# Changing a minibinder at its interface with a plant SNARE 13-like protein

A phenylalanine near the end of a helix was the most distinctive residue of the modelled binding site on the target, a plant SNARE 13-like protein from Mesangiospermae. Side chains from all three helices of a 74-residue minibinder gathered around it.

Target sequence: MASELQMSPQLEQIDGEIHDNFRALANGFQKLDKIKDPNRQSKQLEELTGKMRECKRLIKEFDRELKDEESGNSPEINKQLNERKQSLIKELNSYVALRKTYMSSLGNKRVELFDMGPGGSDPAAEDNVQMASCEI

Starting binder sequence: SSEEEKKRELRRLFDKIEKELEKMKNGNLSDELIEKALEALKEFIKKSKGNPEFKAFATLLALMLWDVIEAAAQ

Here is the predicted structure of the unmutated complex.
């Protein structure tokens, strides 16, 4: 009784989906740590980014449902639900920070691939970066 | 060689895109800046064709651009 949070079936389902995504994120970062090939690293980062965005959407859905139920809950239950929301946000933010670290690490590998030549900037070659109207 | 010249062009383009993304993080984000970054990314993708070792950096730049756009939409 004392440690259990009382949640509606709707909130329990959203919460469960968030935790499934957190588990996938944790496993995915452990896997990323073992990948050395930049192409596989970038693909893994792309997949993890998708999971993080899904978590953001689900946390917003949790908050919306929490607010819809607010008037029907006791103040103590609403306090506990808000504390759960804050915990979910905190955990997501830890994965956001971790992803940033791996993105920086991947970017640093460009030195080995791009700077294999004489090691100077090119003479005055300036490409005009123009926006075409077409997008992939 | 032609391959080394292509690598230098890709490095220069990567650095240019990275600088544009930094401007967007530190200043007002505009549709014009977003379109310029998208076109530069499309050019990077085009020039990196046939070089699988550089595809990872195209993906990285796309993720960085998306992060900037998402942060501004907050």
């Amino acid at each position: 009784m004392a440690s259990e949070l009382q949640m509606s079936p709707q909130l329990e389902q959203i919460d469960g989906e968030i935790h499934d995504n957190f588990r996938a994120l944790a496993n995915g970062f452990q896997k990323l740590d073992k990948i050395k090939d930049p192409n596989r690293q970038s693909k893994q980062l792309e997949e993890l980014t998708g999971k993080m965005r899904e978590c953001k959407r689900l946390i917003k859905e949790f908050d919306r449902e929490l607010k819809d139920e607010e008037s029907g809950n006791s103040p103590e239950i609403n306090k506990q639900l808000n504390e759960r929301k804050q915990s979910l946000i905190k955990e997501l933010n830890s994965y956001v920070a971790l992803r940033k670290t791996y993105m920086s690490s991947l970017g640093n590998k460009r030195v080995e691939l791009f700077d294999m030549g004489p090691g100077g900037s090119d003479p005055a070659a300036e490409d005009n970066v123009q926006m075409a109207s077409c997008e992939i | 060689s032609s391959e080394e010249e292509k690598k230098r062009e890709l490095r220069r383009l990567f650095d240019k895109i990275e600088k544009e993304l930094e401007k967007m993080k530190n200043g007002n984000l505009s549709d014009e800046l977003i379109e310029k970054a998208l076109e530069a990314l499309k050019e990077f993708i085009k020039k990196s064709k046939g070089n699988p070792e550089f595809k990872a950096f195209a993906t990285l730049l796309a993720l960085m651009l998306w992060d900037v756009i998402e942060a501004a939409a907050q």

Every statement about binding here rests on computed assessments of predicted structures, and nothing was measured.

In the starting model, binder Leu10, Arg11, Phe14, Phe44 and Phe54 surrounded that phenylalanine, target Phe114. The binder's third helix ran from target Pro38 and Asn39 toward the basic target residues Arg53, Lys56 and Arg99. Each design was made from, and compared with, the best one so far, called the template.

## Glu70Trp

In predicted binding, the Glu70Trp design was severely impaired. Glu70, in the binder's third helix, had formed salt bridges with target Arg53 and Lys56. In a shifted pose, tryptophan lay against target Lys56, Leu92 and Val96 and hydrogen-bonded to Asn93. The new contacts apparently could not replace a negative charge facing a basic patch, and the starting design remained the template.

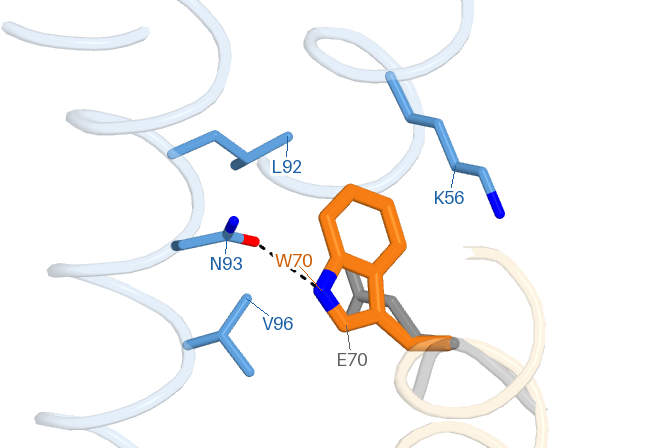
Glu70Trp near target Lys56, Leu92, Asn93 and Val96, with the old binder laid onto the new pose, the old side chain gray, the new one orange and target residues blue. Dashes in these pictures mark polar contacts in a single prediction; only those that persist from model to model count as bonds in the text.

## Arg11Lys

Engineered into the template, Arg11Lys was predicted to tighten binding. This first-helix arginine had rested on target Phe114 and formed a salt bridge with Asp115. Lysine, also positive but with a smaller charged group, packed against both without the salt bridge. The pose moved, and the contacts alone did not explain the gain. This design became the template.

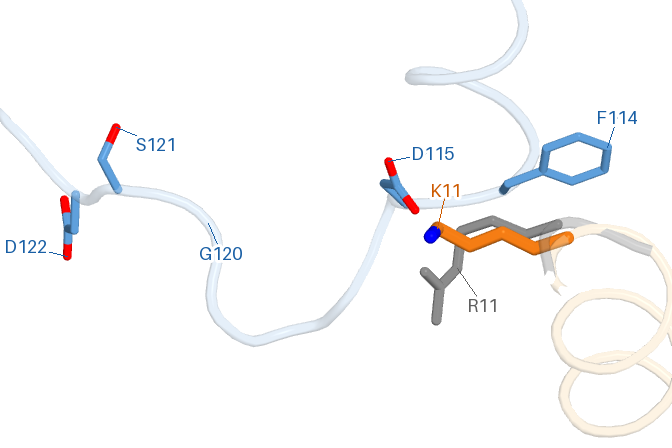
Arg11Lys beside target Phe114, Asp115, Gly120, Ser121 and Asp122.

## Glu18Ser

When Glu18Ser was modelled, the complex was destabilized. Glutamate had reached from the binder's first helix to pair with target Arg110, whereas the short, neutral serine made no lasting contact in the altered pose. Loss of the salt bridge was the likely cost, and Glu18 was kept.

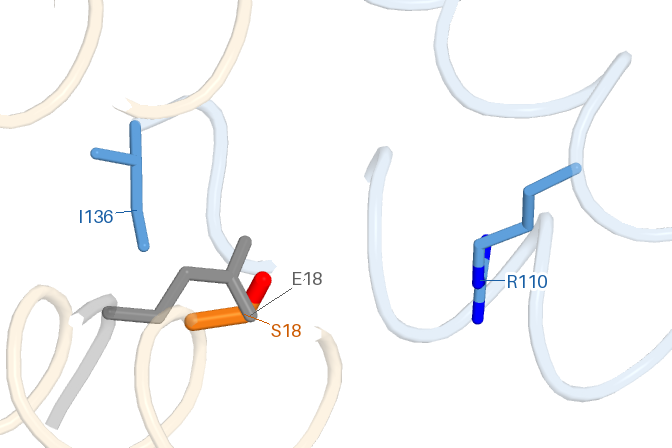
Glu18Ser with target Arg110 and Ile136.

## Lys55His, Phe57Gly and Leu60Lys

For the design combining Lys55His, Phe57Gly and Leu60Lys, expected binding was far weaker than the template's. On the binder's third helix, Lys55 had only grazed target Asn39, but Phe57 had covered target Leu106, Lys109, Arg110 and Leu113, and Leu60 had met target Met103 and Leu106. No reliable pose emerged. Removing a ring and placing a charge against nonpolar residues were both plausible causes, though their effects could not be separated. All three changes were discarded.

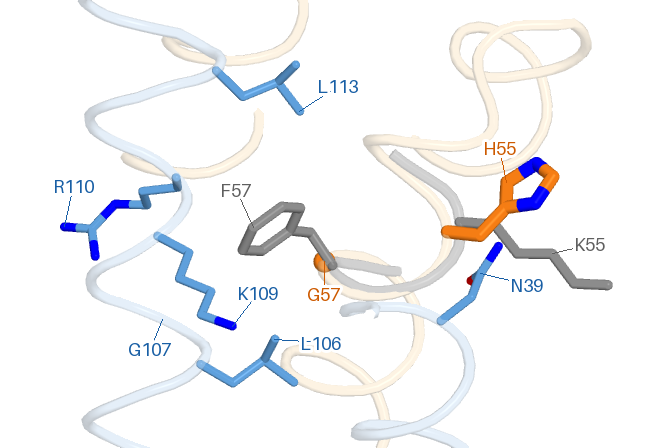
Phe57Gly and Lys55His laid onto the earlier pose, near target Asn39, Leu106, Lys109, Arg110 and Leu113.

## Phe14Val, Phe44Met and Thr59Ser

With Phe14Val, Phe44Met and Thr59Ser, one change in each binder helix, computed binding was greatly impaired. Val14 still touched target Phe114 but no longer Arg110, and Met44 lost Phe114. Ser59 merely brushed target Ser42 and Glu46, where threonine had packed. As the pose shifted, binder Glu18 also lost its salt bridge. Thinner packing in several places probably contributed, and the template stood.

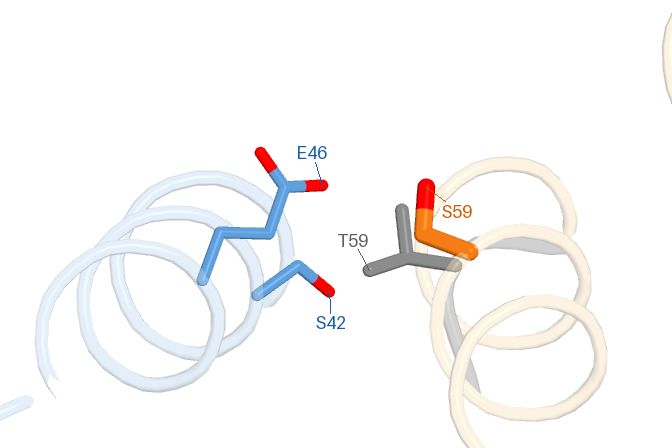
Thr59Ser beside target Ser42 and Glu46, with the old binder laid onto the new pose.

## Lys11Phe, Thr59His and Leu60Trp

Introduced together, Lys11Phe, Thr59His and Leu60Trp loosened predicted binding sharply. Binder Phe11 kept target Phe114 and exchanged Asp115 for Met116. Binder His59 hydrogen-bonded to target Ser42 but left Glu46. Binder Trp60 retained target Met103 and Leu106, adding Gly107 and a hydrogen bond to the Met103 backbone. These reasonable-looking contacts did not explain the loss, although the bulkier rings may have forced the accompanying change of pose. None was carried forward.

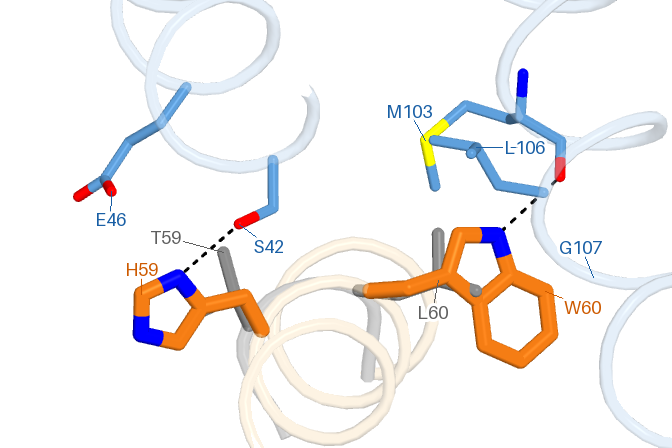
Leu60Trp and Thr59His among target Ser42, Glu46, Met103, Leu106 and Gly107.

## Pro52Arg, Leu63Val and Glu70Ser

When Pro52Arg, Leu63Val and Glu70Ser were modelled, the complex was strongly destabilized. The original residues spanned the binder's third helix: Pro52 made a backbone hydrogen bond to target Asn39, Leu63 sat against target Leu45, Glu46 and Thr49, and Glu70 paired with target Lys56. The new binder could not be placed with confidence, perhaps because both ends and the middle of this strip were disturbed at once. The template was retained.

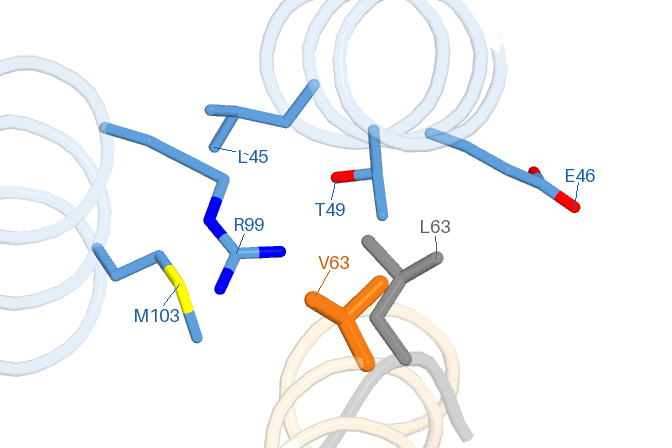
Leu63Val with target Leu45, Glu46, Thr49, Arg99 and Met103.

## Phe14Leu, Leu60Ile and Glu70Trp

The design carrying Phe14Leu, Leu60Ile and Glu70Trp was expected to bind much more weakly than the template. It gave no dependable pose, so the fate of the packing on target Arg110 and Phe114, and on Met103 and Leu106, was unknown. Glu70Trp had already been costly alone and may have been so again, but the lost ring at binder position 14 and the altered branching at 60 could also have mattered. The design was set aside.

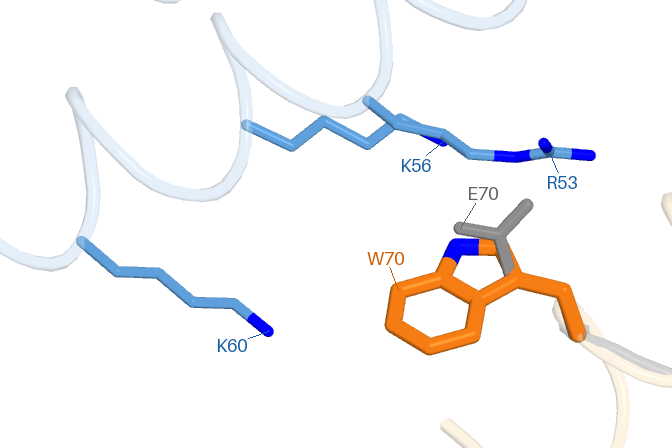
Glu70Trp laid onto the earlier pose, facing target Arg53, Lys56 and Lys60.

## Leu63Tyr

In terms of predicted binding, the Leu63Tyr design was heavily impaired. Leucine had fitted against target Leu45, Glu46 and Thr49, and with tyrosine the binder found no convincing placement. This single change suggested that the site had little tolerance for a long, rigid ring with a polar tip. Leu63 stayed.

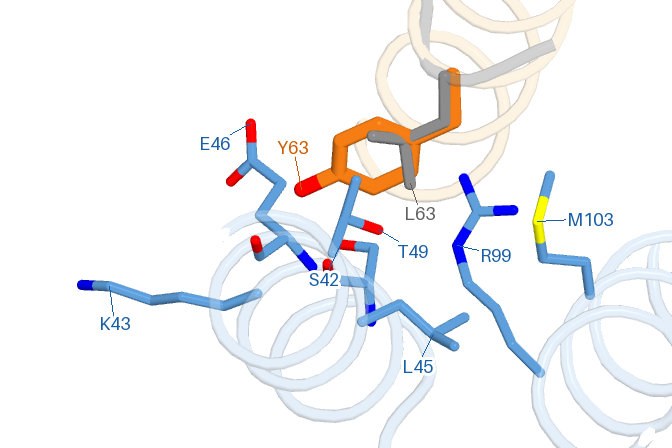
Leu63Tyr laid onto the earlier pose, near target Leu45, Glu46, Thr49, Arg99 and Met103.

## Phe44Ile, Lys55Glu and Leu63Met

Built into the template, Phe44Ile, Lys55Glu and Leu63Met were predicted to loosen binding greatly. Binder Ile44 no longer held target Phe114, and Glu55 gave up a marginal contact with target Asn39. Binder Met63 kept target Leu45 and Glu46 but lost Thr49. The shifted pose also parted binder Trp66 from target Arg53 and binder Glu70 from target Lys56. Positions 44 and 63 had both stayed hydrophobic, so shape may have mattered, although the charge reversal at 55 could not be excluded. The changes were dropped.

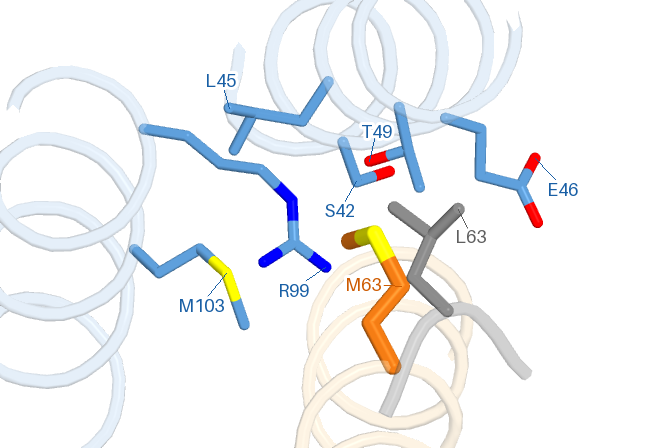
Leu63Met among target Ser42, Leu45, Glu46, Thr49, Arg99 and Met103.

## Phe14Val

When Phe14Val was modelled alone, the complex was greatly destabilized. The phenyl ring had touched both target Arg110 and Phe114, while valine held neither steadily. The pose changed, and binder Phe57 slipped off target Leu106 and Lys109. A broad, flat ring can lie against arginine and aromatic side chains alike, which probably helped seat the binder. Phe14 remained in the template.

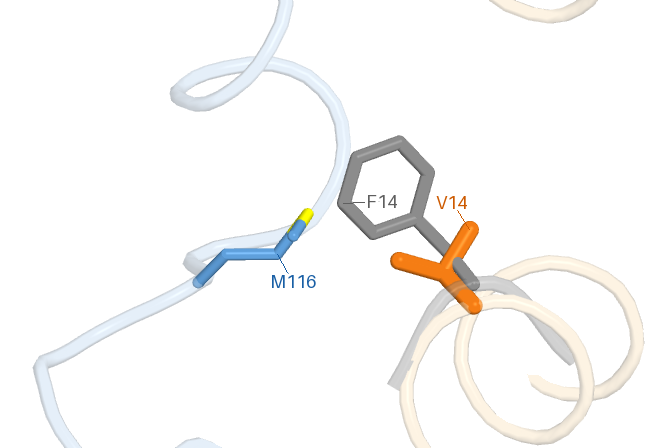
Phe14Val near target Met116, with the old binder laid onto the new pose.

## Phe54Leu, Leu63Trp and Asp67Glu

For the Phe54Leu, Leu63Trp and Asp67Glu design, computed binding fell far below the template's. In the third helix, binder Phe54 had packed against target Leu113 and Phe114, and binder Asp67 had paired with target Arg99. The new arrangement was too uncertain to interpret. Crowding of tryptophan against target Leu45 and Thr49 would have agreed with the Leu63Tyr result, but the other changes might have shared the blame. The template was unchanged.

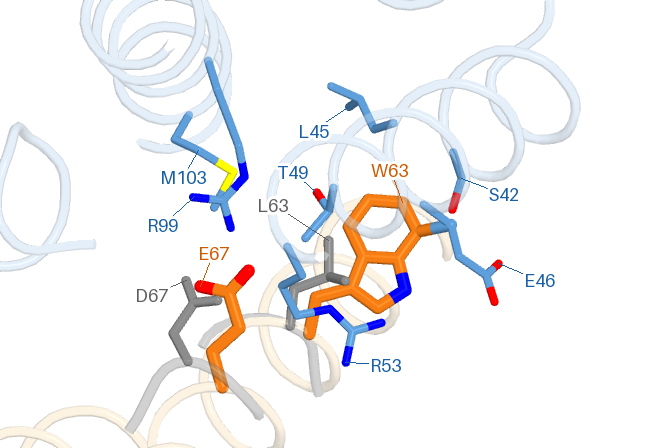
Leu63Trp and Asp67Glu near target Leu45, Glu46, Thr49, Arg53 and Arg99.

## Met64Arg

Predicted binding was impaired in the Met64Arg design. Methionine and arginine at this third-helix position both made only glancing contact with target Met103, so the contacts offered little explanation. A positive charge near a largely basic target surface may have encouraged the shift in pose. Met64 was kept.

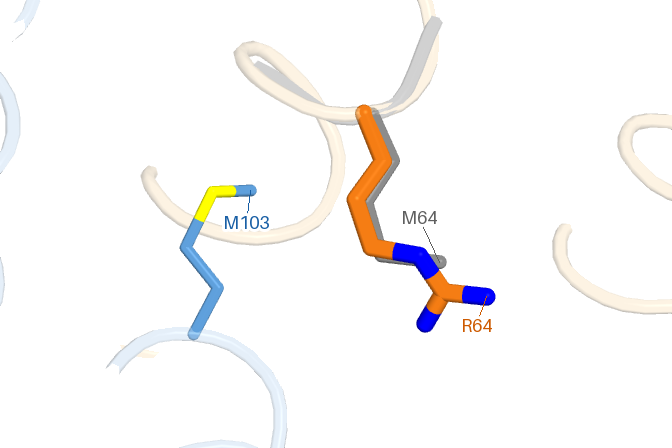
Met64Arg beside target Met103, with the old binder laid onto the new pose.

## Phe14Lys

Placed in the template, Phe14Lys loosened modelled binding drastically, and no trustworthy pose remained. The change removed the ring that had met target Phe114 and would have brought a positive charge close to target Arg110. As with valine, the missing aromatic surface was a likely cause, here perhaps compounded by repulsion. The change was rejected.

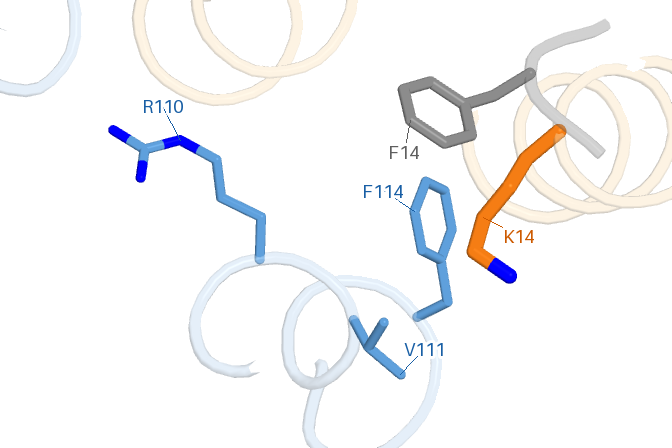
Phe14Lys with target Arg110, Val111 and Phe114.

## Phe14Tyr, Glu53Ala and Ala56Pro

When Phe14Tyr, Glu53Ala and Ala56Pro were modelled, the complex was stabilized. Binder Tyr14 preserved the aromatic packing on target Arg110 and Phe114. Early in the binder's third helix, Ala53 still met target Leu113, now without a charge beside that nonpolar residue. Binder Pro56 stayed against target Pro38 and Asn39, though alanine's backbone hydrogen bond to Asn39 was gone. In the adjusted pose, binder Phe57 lost target Leu106 and binder Leu63 lost target Glu46.

The gain was therefore not explained by added contacts. Proline may have stiffened the start of the helix, or alanine may have suited its neighbour better, but no change was isolated. All three entered the new template.

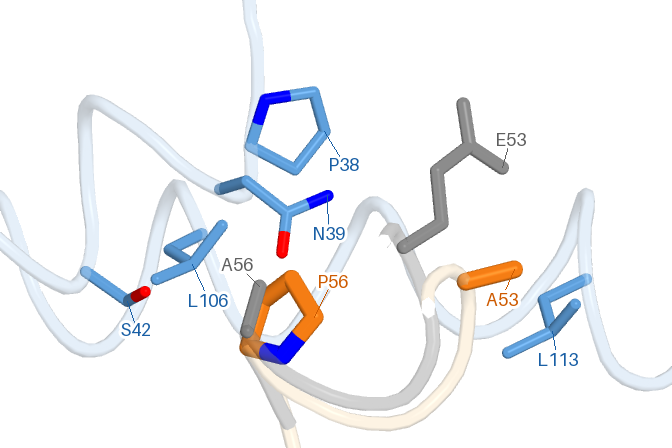
Ala56Pro and Glu53Ala near target Pro38, Asn39, Ser42, Leu106 and Leu113.

## Tyr14Phe, Phe44Leu and Phe54Ser

The design with Tyr14Phe, Phe44Leu and Phe54Ser had far weaker predicted binding than the new template. The restored binder Phe14 kept the same partners as tyrosine. In the shifted pose, however, binder Leu44 and Ser54 both lost target Phe114, with serine retaining only target Leu113. Opening the aromatic cluster was thus a likelier cause than the reversion, and the template was retained.

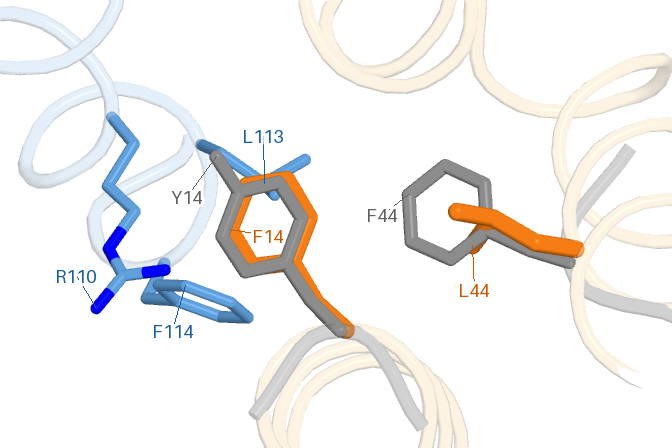
Tyr14Phe and Phe44Leu around target Arg110, Leu113 and Phe114, with the old binder laid onto the new pose.

## Glu22Lys

In predicted binding, the Glu22Lys design was essentially unchanged. Neither side chain at this first-helix position engaged the target consistently, which probably explained why reversing the charge mattered so little. The change was not adopted.

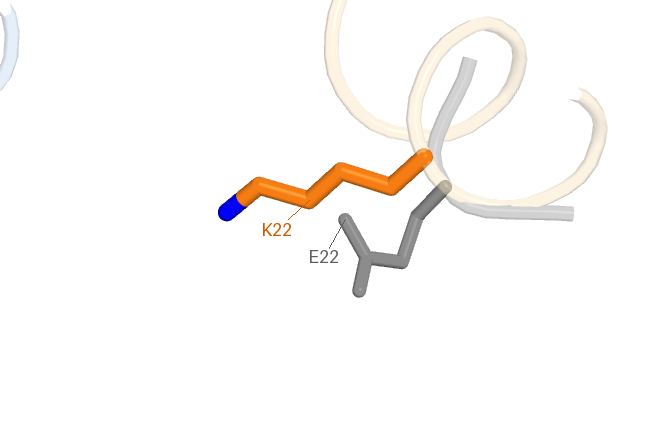
Glu22Lys, with no target residue close enough to be drawn.

## Arg11Lys, Phe14Tyr, Glu53Ala and Ala56Pro together

The best design overall carried Arg11Lys, Phe14Tyr, Glu53Ala and Ala56Pro. It was predicted to bind far better than the starting design, and its interface was modelled with confidence.

Final binder sequence: SSEEEKKRELKRLYDKIEKELEKMKNGNLSDELIEKALEALKEFIKKSKGNPAFKPFATLLALMLWDVIEAAAQ

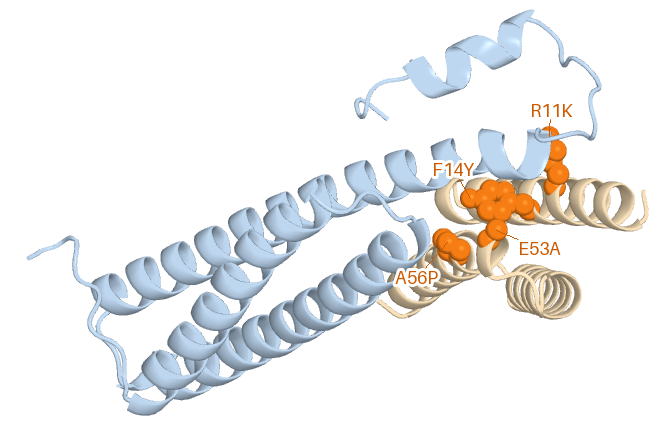
The whole final complex, with the target pale blue, the binder pale orange and the side chains that differ from the start as orange spheres.

## What the predictions favoured

The predictions favoured an aromatic enclosure for target Phe114, with phenylalanine or tyrosine at binder position 14 and phenylalanines at 44 and 54. Along the binder's third helix they favoured nonpolar packing: Phe57 against target Lys109, Arg110 and Leu113, Leu60 against target Met103 and Leu106, and Leu63 against target Leu45 and Thr49. Of these positions, only 14 and 63 were changed alone, so the evidence for the others was less direct.

Acidic side chains suited the target's basic residues, with binder Glu18 facing Arg110, binder Asp67 facing Arg99, and binder Glu70 facing Arg53 and Lys56. Lysine was preferred to arginine at binder position 11, and Tyr14, Ala53 and Pro56 were favoured as a set.

The predictions argued against non-aromatic residues at binder position 14, large rings at 63, arginine at 64, and removal of the negative charge at 18 or 70, even when the replacement made new contacts.